# Designing a minibinder for a Methylomonas hemerythrin-like protein

The target is a hemerythrin-like domain-containing protein from Methylomonas.

Target sequence: MSEFIWQDDYKIGHATVDAQHRQLFDLANRIVEADSSETLTHLFALFYQHIRGHFEAEEQLMKHHGYPGYAQHVATHNQMLDRLNDISQTIYHRQWQPADIKVFVSQWVLVHILEEDKLLGEYLKNLPAEATSI

Starting binder: SEEARQRKRLRNYLFFLAEVISAKKAFEKTVSPEVRQRKEDALAAVKAGDDDALDELEEVLDEILDQLQ

Predicted starting complex, target first:
């Protein structure tokens, strides 16, 4: 049974962003199931790479549509990246525990989706159709 | 500055990624000498304070990580 179960009510209503959020859960499940230090560090690197790419894409989406919440959203993204750098240090110093990812997903990723990404989704839904064509 | 904080954050991530890649058993077998040299050159430049090399370091490390999957 997977540790992190994707639910449809986590969707914000943007197909690309929703797919990227779902992939975060898939990668996180692979991390908690890792059976060696080498596999763990590789999967964490992939997880981090995916998160950086996802944040860049989301920030471009917000800039393109003039999202008023851009600055706060970017600030949250940077706090999450700081948390990921902290976790990478626990891996480097061999102090890693599965709880590090469990806390990150439950207290940062999911909270960010439900509190901030949902607001972005509502903003995009209420735009004129021409403005949303990119 | 916020830009300086972003560069520091990226440097810290890329140094971690370089360590992960260097520790993989398959690294020298799977990754060509030319790509390994690109990695070493970009890493050395960033360590010497050349932040213009950050984009190249990220590009080459991402390429290596994809090859090692």
């Amino acid at each position: 049974m997977s540790e992190f179960i994707w639910q449809d009510d986590y969707k914000i209503g943007h197909a690309t962003v929703d797919a990227q959020h779902r992939q975060l859960f898939d990668l996180a499940n692979r991390i908690v199931e890792a059976d060696s230090s080498e596999t763990l560090t590789h999967l964490f690197a992939l997880f981090y790479q995916h998160i950086r790419g996802h944040f860049e894409a989301e920030e471009q989406l917000m800039k393109h549509h003039g999202y008023p919440g851009y600055a706060q959203h970017v600030a949250t993204h940077n706090q999450m990246l700081d948390r990921l750098n902290d976790i990478s240090q626990t891996i480097y110093h061999r102090q890693w525990q599965p709880a590090d990812i469990k806390v990150f997903v439950s207290q940062w990723v999911l909270v960010h989706i439900l509190e901030e990404d949902k607001l972005l989704g509502e903003y995009l839904k209420n735009l004129p159709a021409e403005a949303t064509s990119i | 500055s916020e830009e300086a904080r972003q560069r520091k954050r990226l440097r810290n991530y890329l140094f971690f990624l370089a360590e992960v890649i260097s520790a993989k058993k398959a690294f020298e077998k799977t990754v060509s000498p030319e790509v390994r040299q690109r990695k070493e050159d970009a890493l050395a430049a960033v360590k010497a304070g050349d932040d213009d090399a950050l984009d190249e370091l990220e590009e080459v490390l991402d390429e290596i990580l994809d090859q090692l999957q």

Every structure here, like every gain, loss or tie in binding, is a computed estimate rather than a measurement.

## Leucine 17 to valine

Q: Leu17, in the binder's first helix, only grazes target Ala45. What happens to affinity when it becomes valine?

A: Predicted affinity rises sharply, and this variant becomes the baseline for further swaps. Val17 also just grazes Ala45, but binder Tyr13 now rests against target Gln49, and binder Val20 against Ala45. The shorter side chain may let its neighbours settle closer.

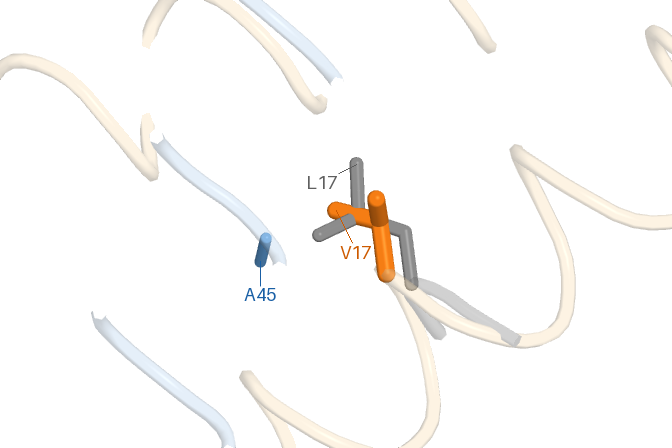
Leucine 17 to valine beside target Ala45, with the old side chain gray, the new one orange and the target blue. Only one of the repeated predictions is pictured each time, with dashes for its possible hydrogen bonds; the discussion ignores those that don't recur across predictions.

## Arginine 9 to lysine

Q: Binder Arg9, in helix 1, hydrogen-bonds to the backbone of target Asn78 and forms a salt bridge with Asp82. What does lysine here do to binding?

A: Predicted binding becomes much weaker, with no reliable bound structure. Lysine keeps the charge, so arginine's reach and branched hydrogen-bonding tip probably matter.

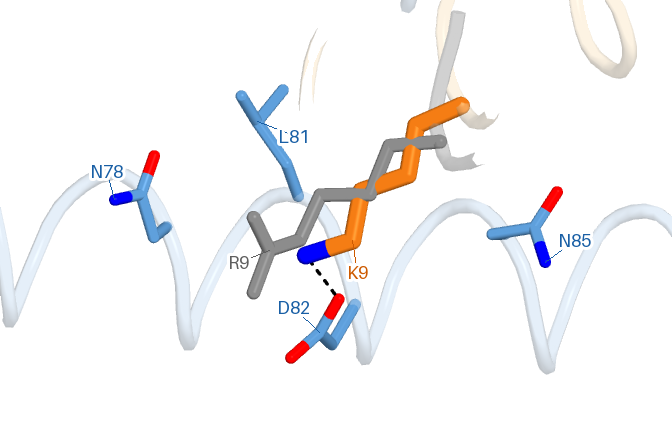
Arginine 9 to lysine, with target Asn78, Leu81, Asp82 and Asn85.

## Tyrosine 13 to leucine

Q: Binder Tyr13, in helix 1, lies against target Tyr48, Gln49 and Arg52. Does leucine improve on the baseline?

A: No, predicted binding declines steeply, and the binder cannot be placed with confidence. Leucine may be too short to replace the ring and its hydroxyl.

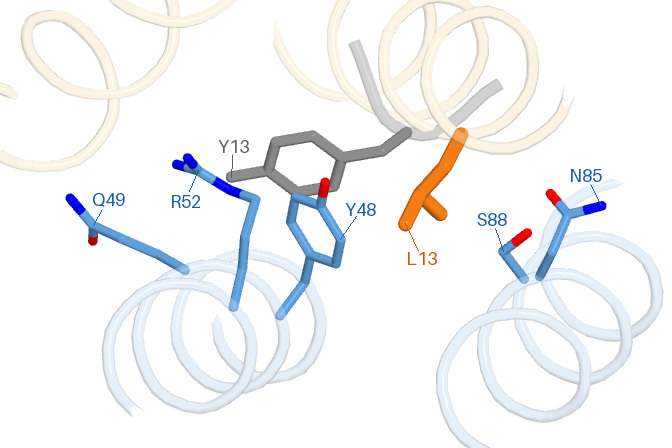
Tyrosine 13 to leucine, near target Tyr48, Gln49 and Arg52.

## Tyrosine 13 to phenylalanine

Q: How does affinity respond when the same Tyr13 becomes phenylalanine, which lacks only the hydroxyl?

A: Computed affinity falls a long way, again without a dependable pose. The hydroxyl appears important, although tyrosine's modelled contacts do not explain why.

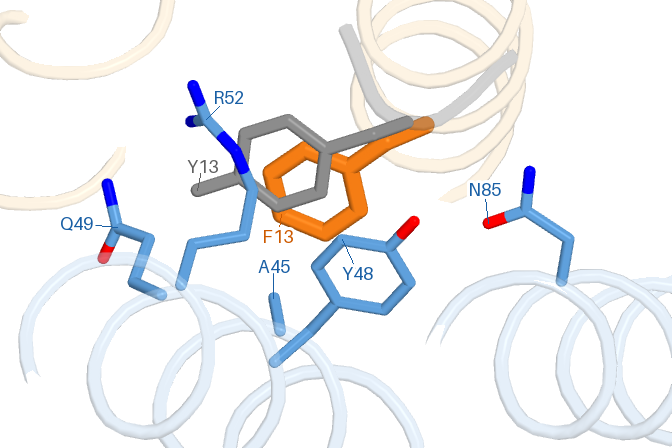
Tyrosine 13 to phenylalanine, near target Tyr48, Gln49 and Arg52.

## Asparagine 12 to methionine

Q: Binder Asn12, in helix 1, hardly reaches target Asn85. What consequence does a swap to methionine have?

A: Predicted binding becomes stronger, and Met12 joins the baseline. It settles against Asn85, probably because its longer, flexible side chain spans the gap.

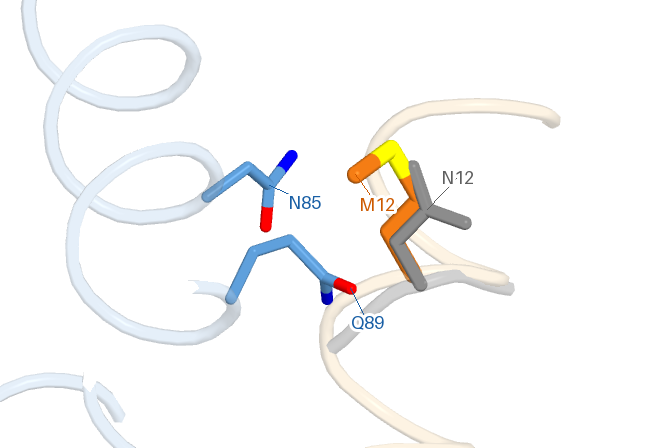
Asparagine 12 to methionine, with target Asn85 and Gln89.

## Lysine 24 to asparagine and alanine 26 to leucine

Q: In a binder loop, Lys24 forms a salt bridge with target Glu38 and leans on His42, while Ala26 makes no lasting target contact. Do asparagine at 24 and leucine at 26 improve binding?

A: No, predicted binding is on a par with the baseline, and neither swap is kept. Asn24 only brushes Glu38 and His42, and Leu26 finds no steady partner. The salt bridge seems dispensable.

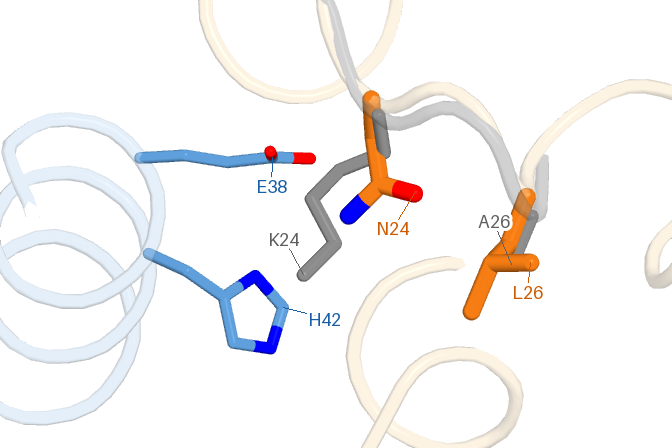
Lysine 24 to asparagine and alanine 26 to leucine, with target Glu38 and His42.

## Phenylalanine 16 to serine and aspartate 62 to proline

Q: Binder Phe16, in helix 1, nestles against target Phe44, Ala45, Ser88 and Ile91. Binder Asp62, in helix 3, hydrogen-bonds to target Gln49. What happens to affinity with serine at 16 and proline at 62?

A: Predicted affinity plunges, and no trustworthy pose emerges. Serine gives up a large nonpolar surface, and proline tends to disrupt helices, so either or both could be responsible.

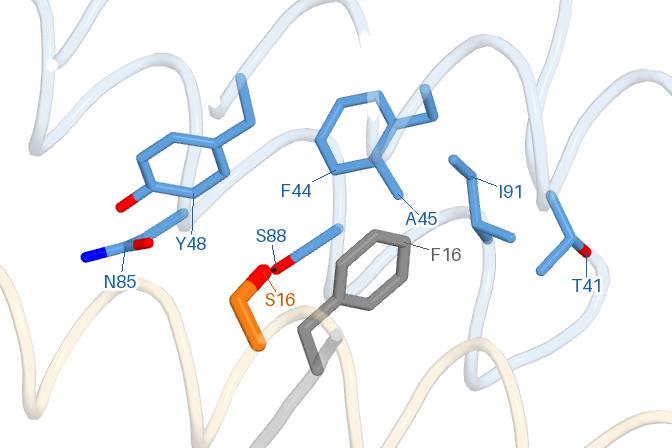
Phenylalanine 16 to serine, near target Phe44, Ala45, Ser88 and Ile91.

## Lysine 24 to asparagine and glutamate 58 to tyrosine

Q: Binder Lys24 pairs with target Glu38, and binder Glu58, in helix 3, with target Arg52. How is binding affected when they become asparagine and tyrosine, respectively?

A: Modelled binding strengthens, and both swaps enter the baseline. Both salt bridges disappear: Asn24 just skims target His42, while Tyr58 lies against target Glu56 and hydrogen-bonds to it. Elsewhere, binder Arg9 gains a backbone hydrogen bond with target Asn85, binder Phe16 reaches target Thr41, and binder Leu65 leaves target Ala45. Replacing a negative charge near Glu56 plausibly helps, but neither swap is tested alone.

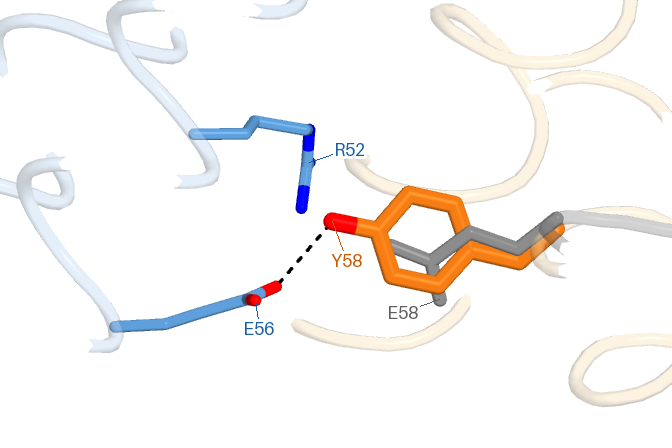
Glutamate 58 to tyrosine, with target Arg52 and Glu56.

## Phenylalanine 16 to tyrosine

Q: Binder Phe16 now touches target Thr41, Phe44, Ala45, Ser88 and Ile91. Does the tyrosine version bind better?

A: No, computed binding is about level, so Phe16 stays. Tyrosine keeps most of the packing and hydrogen-bonds to the backbone of Thr41, while binder Glu19 loses contact with target Tyr92. These changes may cancel out.

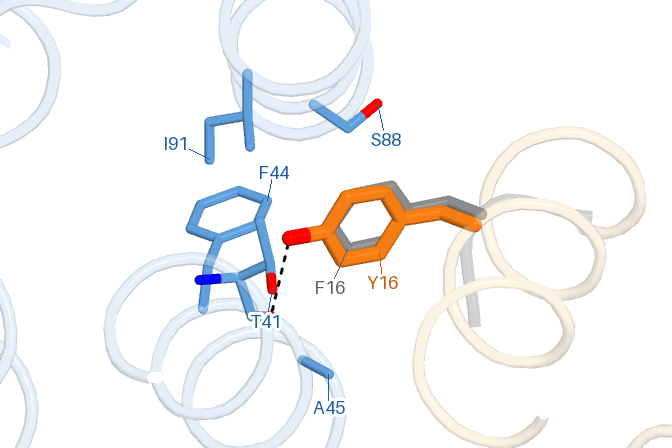
Phenylalanine 16 to tyrosine, with target Thr41, Phe44, Ala45, Ser88 and Ile91.

## Glutamine 69 to serine

Q: Gln69, at the binder's tail, rests on target Leu46. What happens to affinity with serine there?

A: Predicted affinity holds steady, and the baseline keeps Gln69. Serine still touches Leu46, suggesting that this contact needs no long side chain.

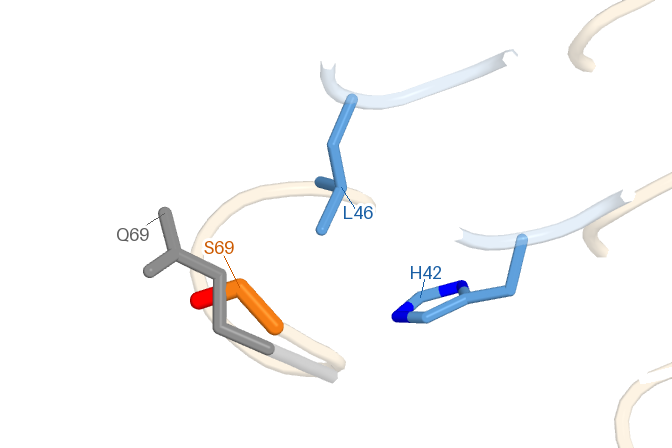
Glutamine 69 to serine, with target His42 and Leu46.

## Aspartate 62 to glutamine

Q: Binder Asp62 sits against target Gln49, with side-chain and backbone hydrogen bonds. What does glutamine here mean for binding?

A: Binding is expected to weaken. Gln62 scarcely meets Gln49, and binder Tyr58 loses its packing against target Glu56. The shorter, charged aspartate probably fits the Gln49 amide better.

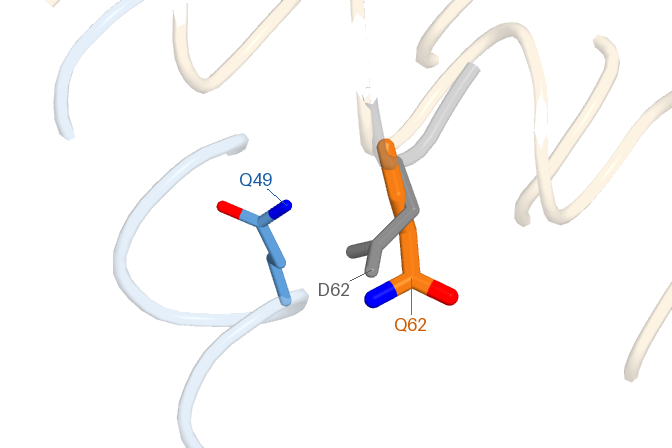
Aspartate 62 to glutamine, with target Gln49.

## Phenylalanine 16 to aspartate

Q: Binder Phe16 covers the target patch around Phe44, Ala45 and Ile91. Does aspartate improve on the baseline?

A: No, predicted binding declines severely. Asp16 only grazes target Ser88 and Gln89, the binder shifts, and its Gln6 and Arg9 lose hold of target Asn78. A small, charged group likely suits this largely nonpolar patch poorly.

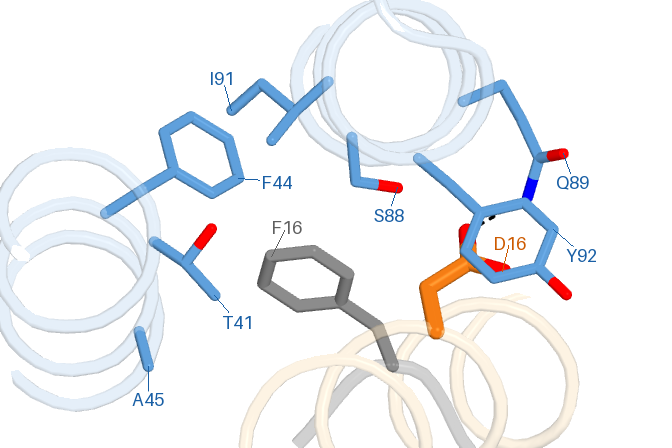
Phenylalanine 16 to aspartate, near target Phe44, Ser88, Gln89 and Ile91.

## Arginine 9 to tyrosine

Q: Binder Arg9 engages target Asn78, Leu81, Asp82 and Asn85. Where does affinity go when tyrosine takes its place?

A: Computed affinity drops heavily, leaving no convincing bound arrangement. Tyrosine cannot form the Asp82 salt bridge and, like lysine, presumably cannot reproduce arginine's hydrogen bonding.

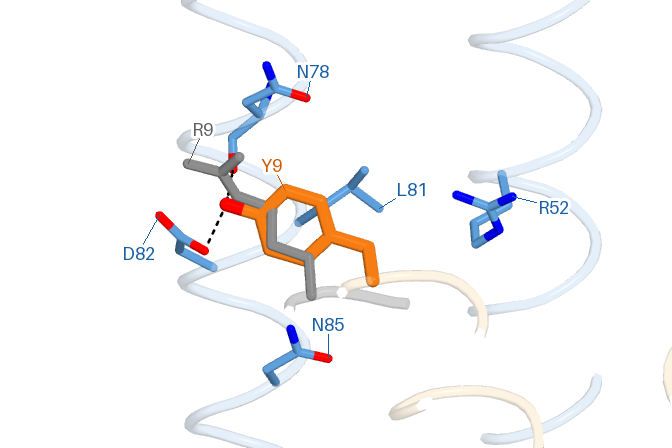
Arginine 9 to tyrosine, near target Asn78, Leu81, Asp82 and Asn85.

## Glutamate 19 to asparagine

Q: Binder Glu19, in helix 1, leans on target Tyr92. What effect does asparagine have on binding?

A: Predicted binding becomes weaker. Asn19 still touches Tyr92 and adds a hydrogen bond to target Ser88, but the binder moves. Its Gln6 and Arg9 leave target Asn78, and its Glu2 nears the like-charged target Glu56. New bonds from binder Arg5 and Gln6 to target Glu59 and Glu56, respectively, apparently do not compensate.

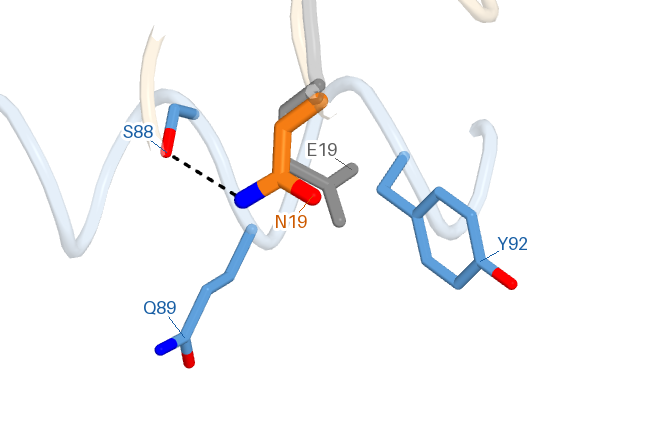
Glutamate 19 to asparagine, with the old binder laid onto the new pose beside target Ser88, Gln89 and Tyr92.

## Valine 20 to leucine

Q: Binder Val20, in helix 1, fits against target Thr41 and Ala45. Is binding better with leucine?

A: No, modelled binding declines greatly. Leu20 keeps Thr41 but trades Ala45 for target His42. The larger side chain may not fit where the helices approach closely.

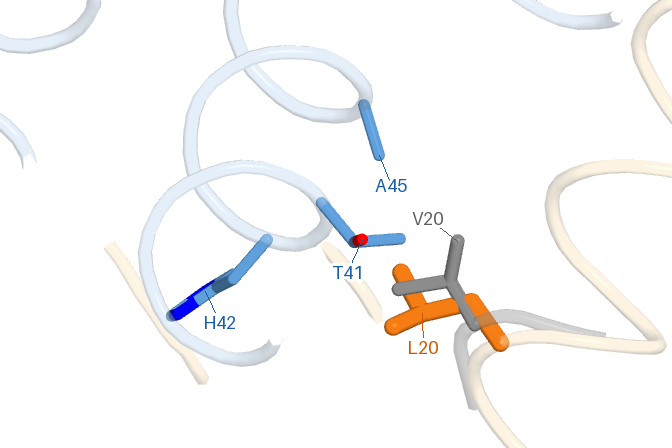
Valine 20 to leucine, with target Thr41, His42 and Ala45.

## Methionine 12 to asparagine

Q: Binder Met12 lies against target Asn85. What happens to affinity when it returns to asparagine?

A: Predicted affinity falls, so Met12 stays. Asn12 hardly reaches Asn85, binder Arg9 loses its hydrogen bonds with target Asn78 and Asn85, and binder Phe16 leaves target Thr41. Methionine may help seat the whole helix.

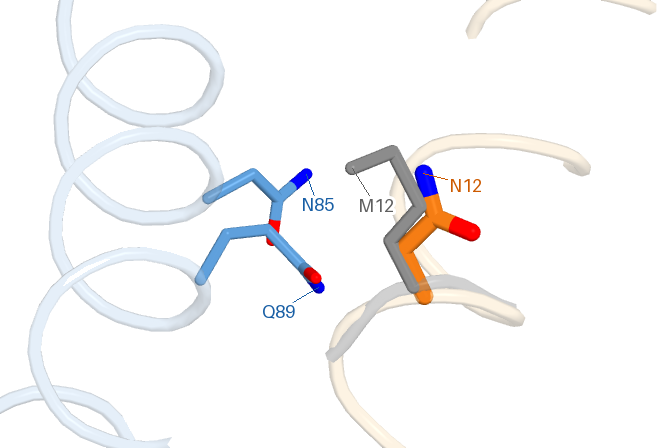
Methionine 12 to asparagine, with target Asn85 and Gln89.

## The resulting design

The best design carries asparagine 12 to methionine, leucine 17 to valine, lysine 24 to asparagine and glutamate 58 to tyrosine. It is predicted to bind far better than the start, with a confidently modelled interface.

Final binder: SEEARQRKRLRMYLFFVAEVISANKAFEKTVSPEVRQRKEDALAAVKAGDDDALDELYEVLDEILDQLQ

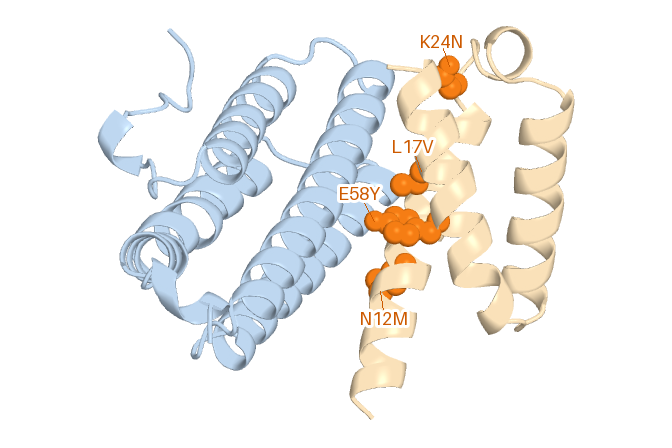
The final complex, with the target pale blue, the binder pale orange and side chains that differ from the start as orange spheres.

## What this target wants

The predictions favor a closely seated first helix. Its key residues are arginine at 9 facing target Asn78 and Asp82, tyrosine at 13 against target Tyr48, Gln49 and Arg52, and phenylalanine or tyrosine at 16 over target Phe44 and Ile91. They also favor compact valines at 17 and 20, methionine at 12 to reach target Asn85, and glutamate over asparagine at 19.

On helix 3, the preference is for aspartate at 62 to bond with target Gln49, and probably tyrosine at 58 beside target Glu56. Binder positions 24, 26 and 69 appear more forgiving.

The predictions argue against leucine at 17 or 20, aspartate at 16 and glutamine at 62. Even the seemingly mild swaps to lysine at 9 and phenylalanine at 13 carry a large predicted cost.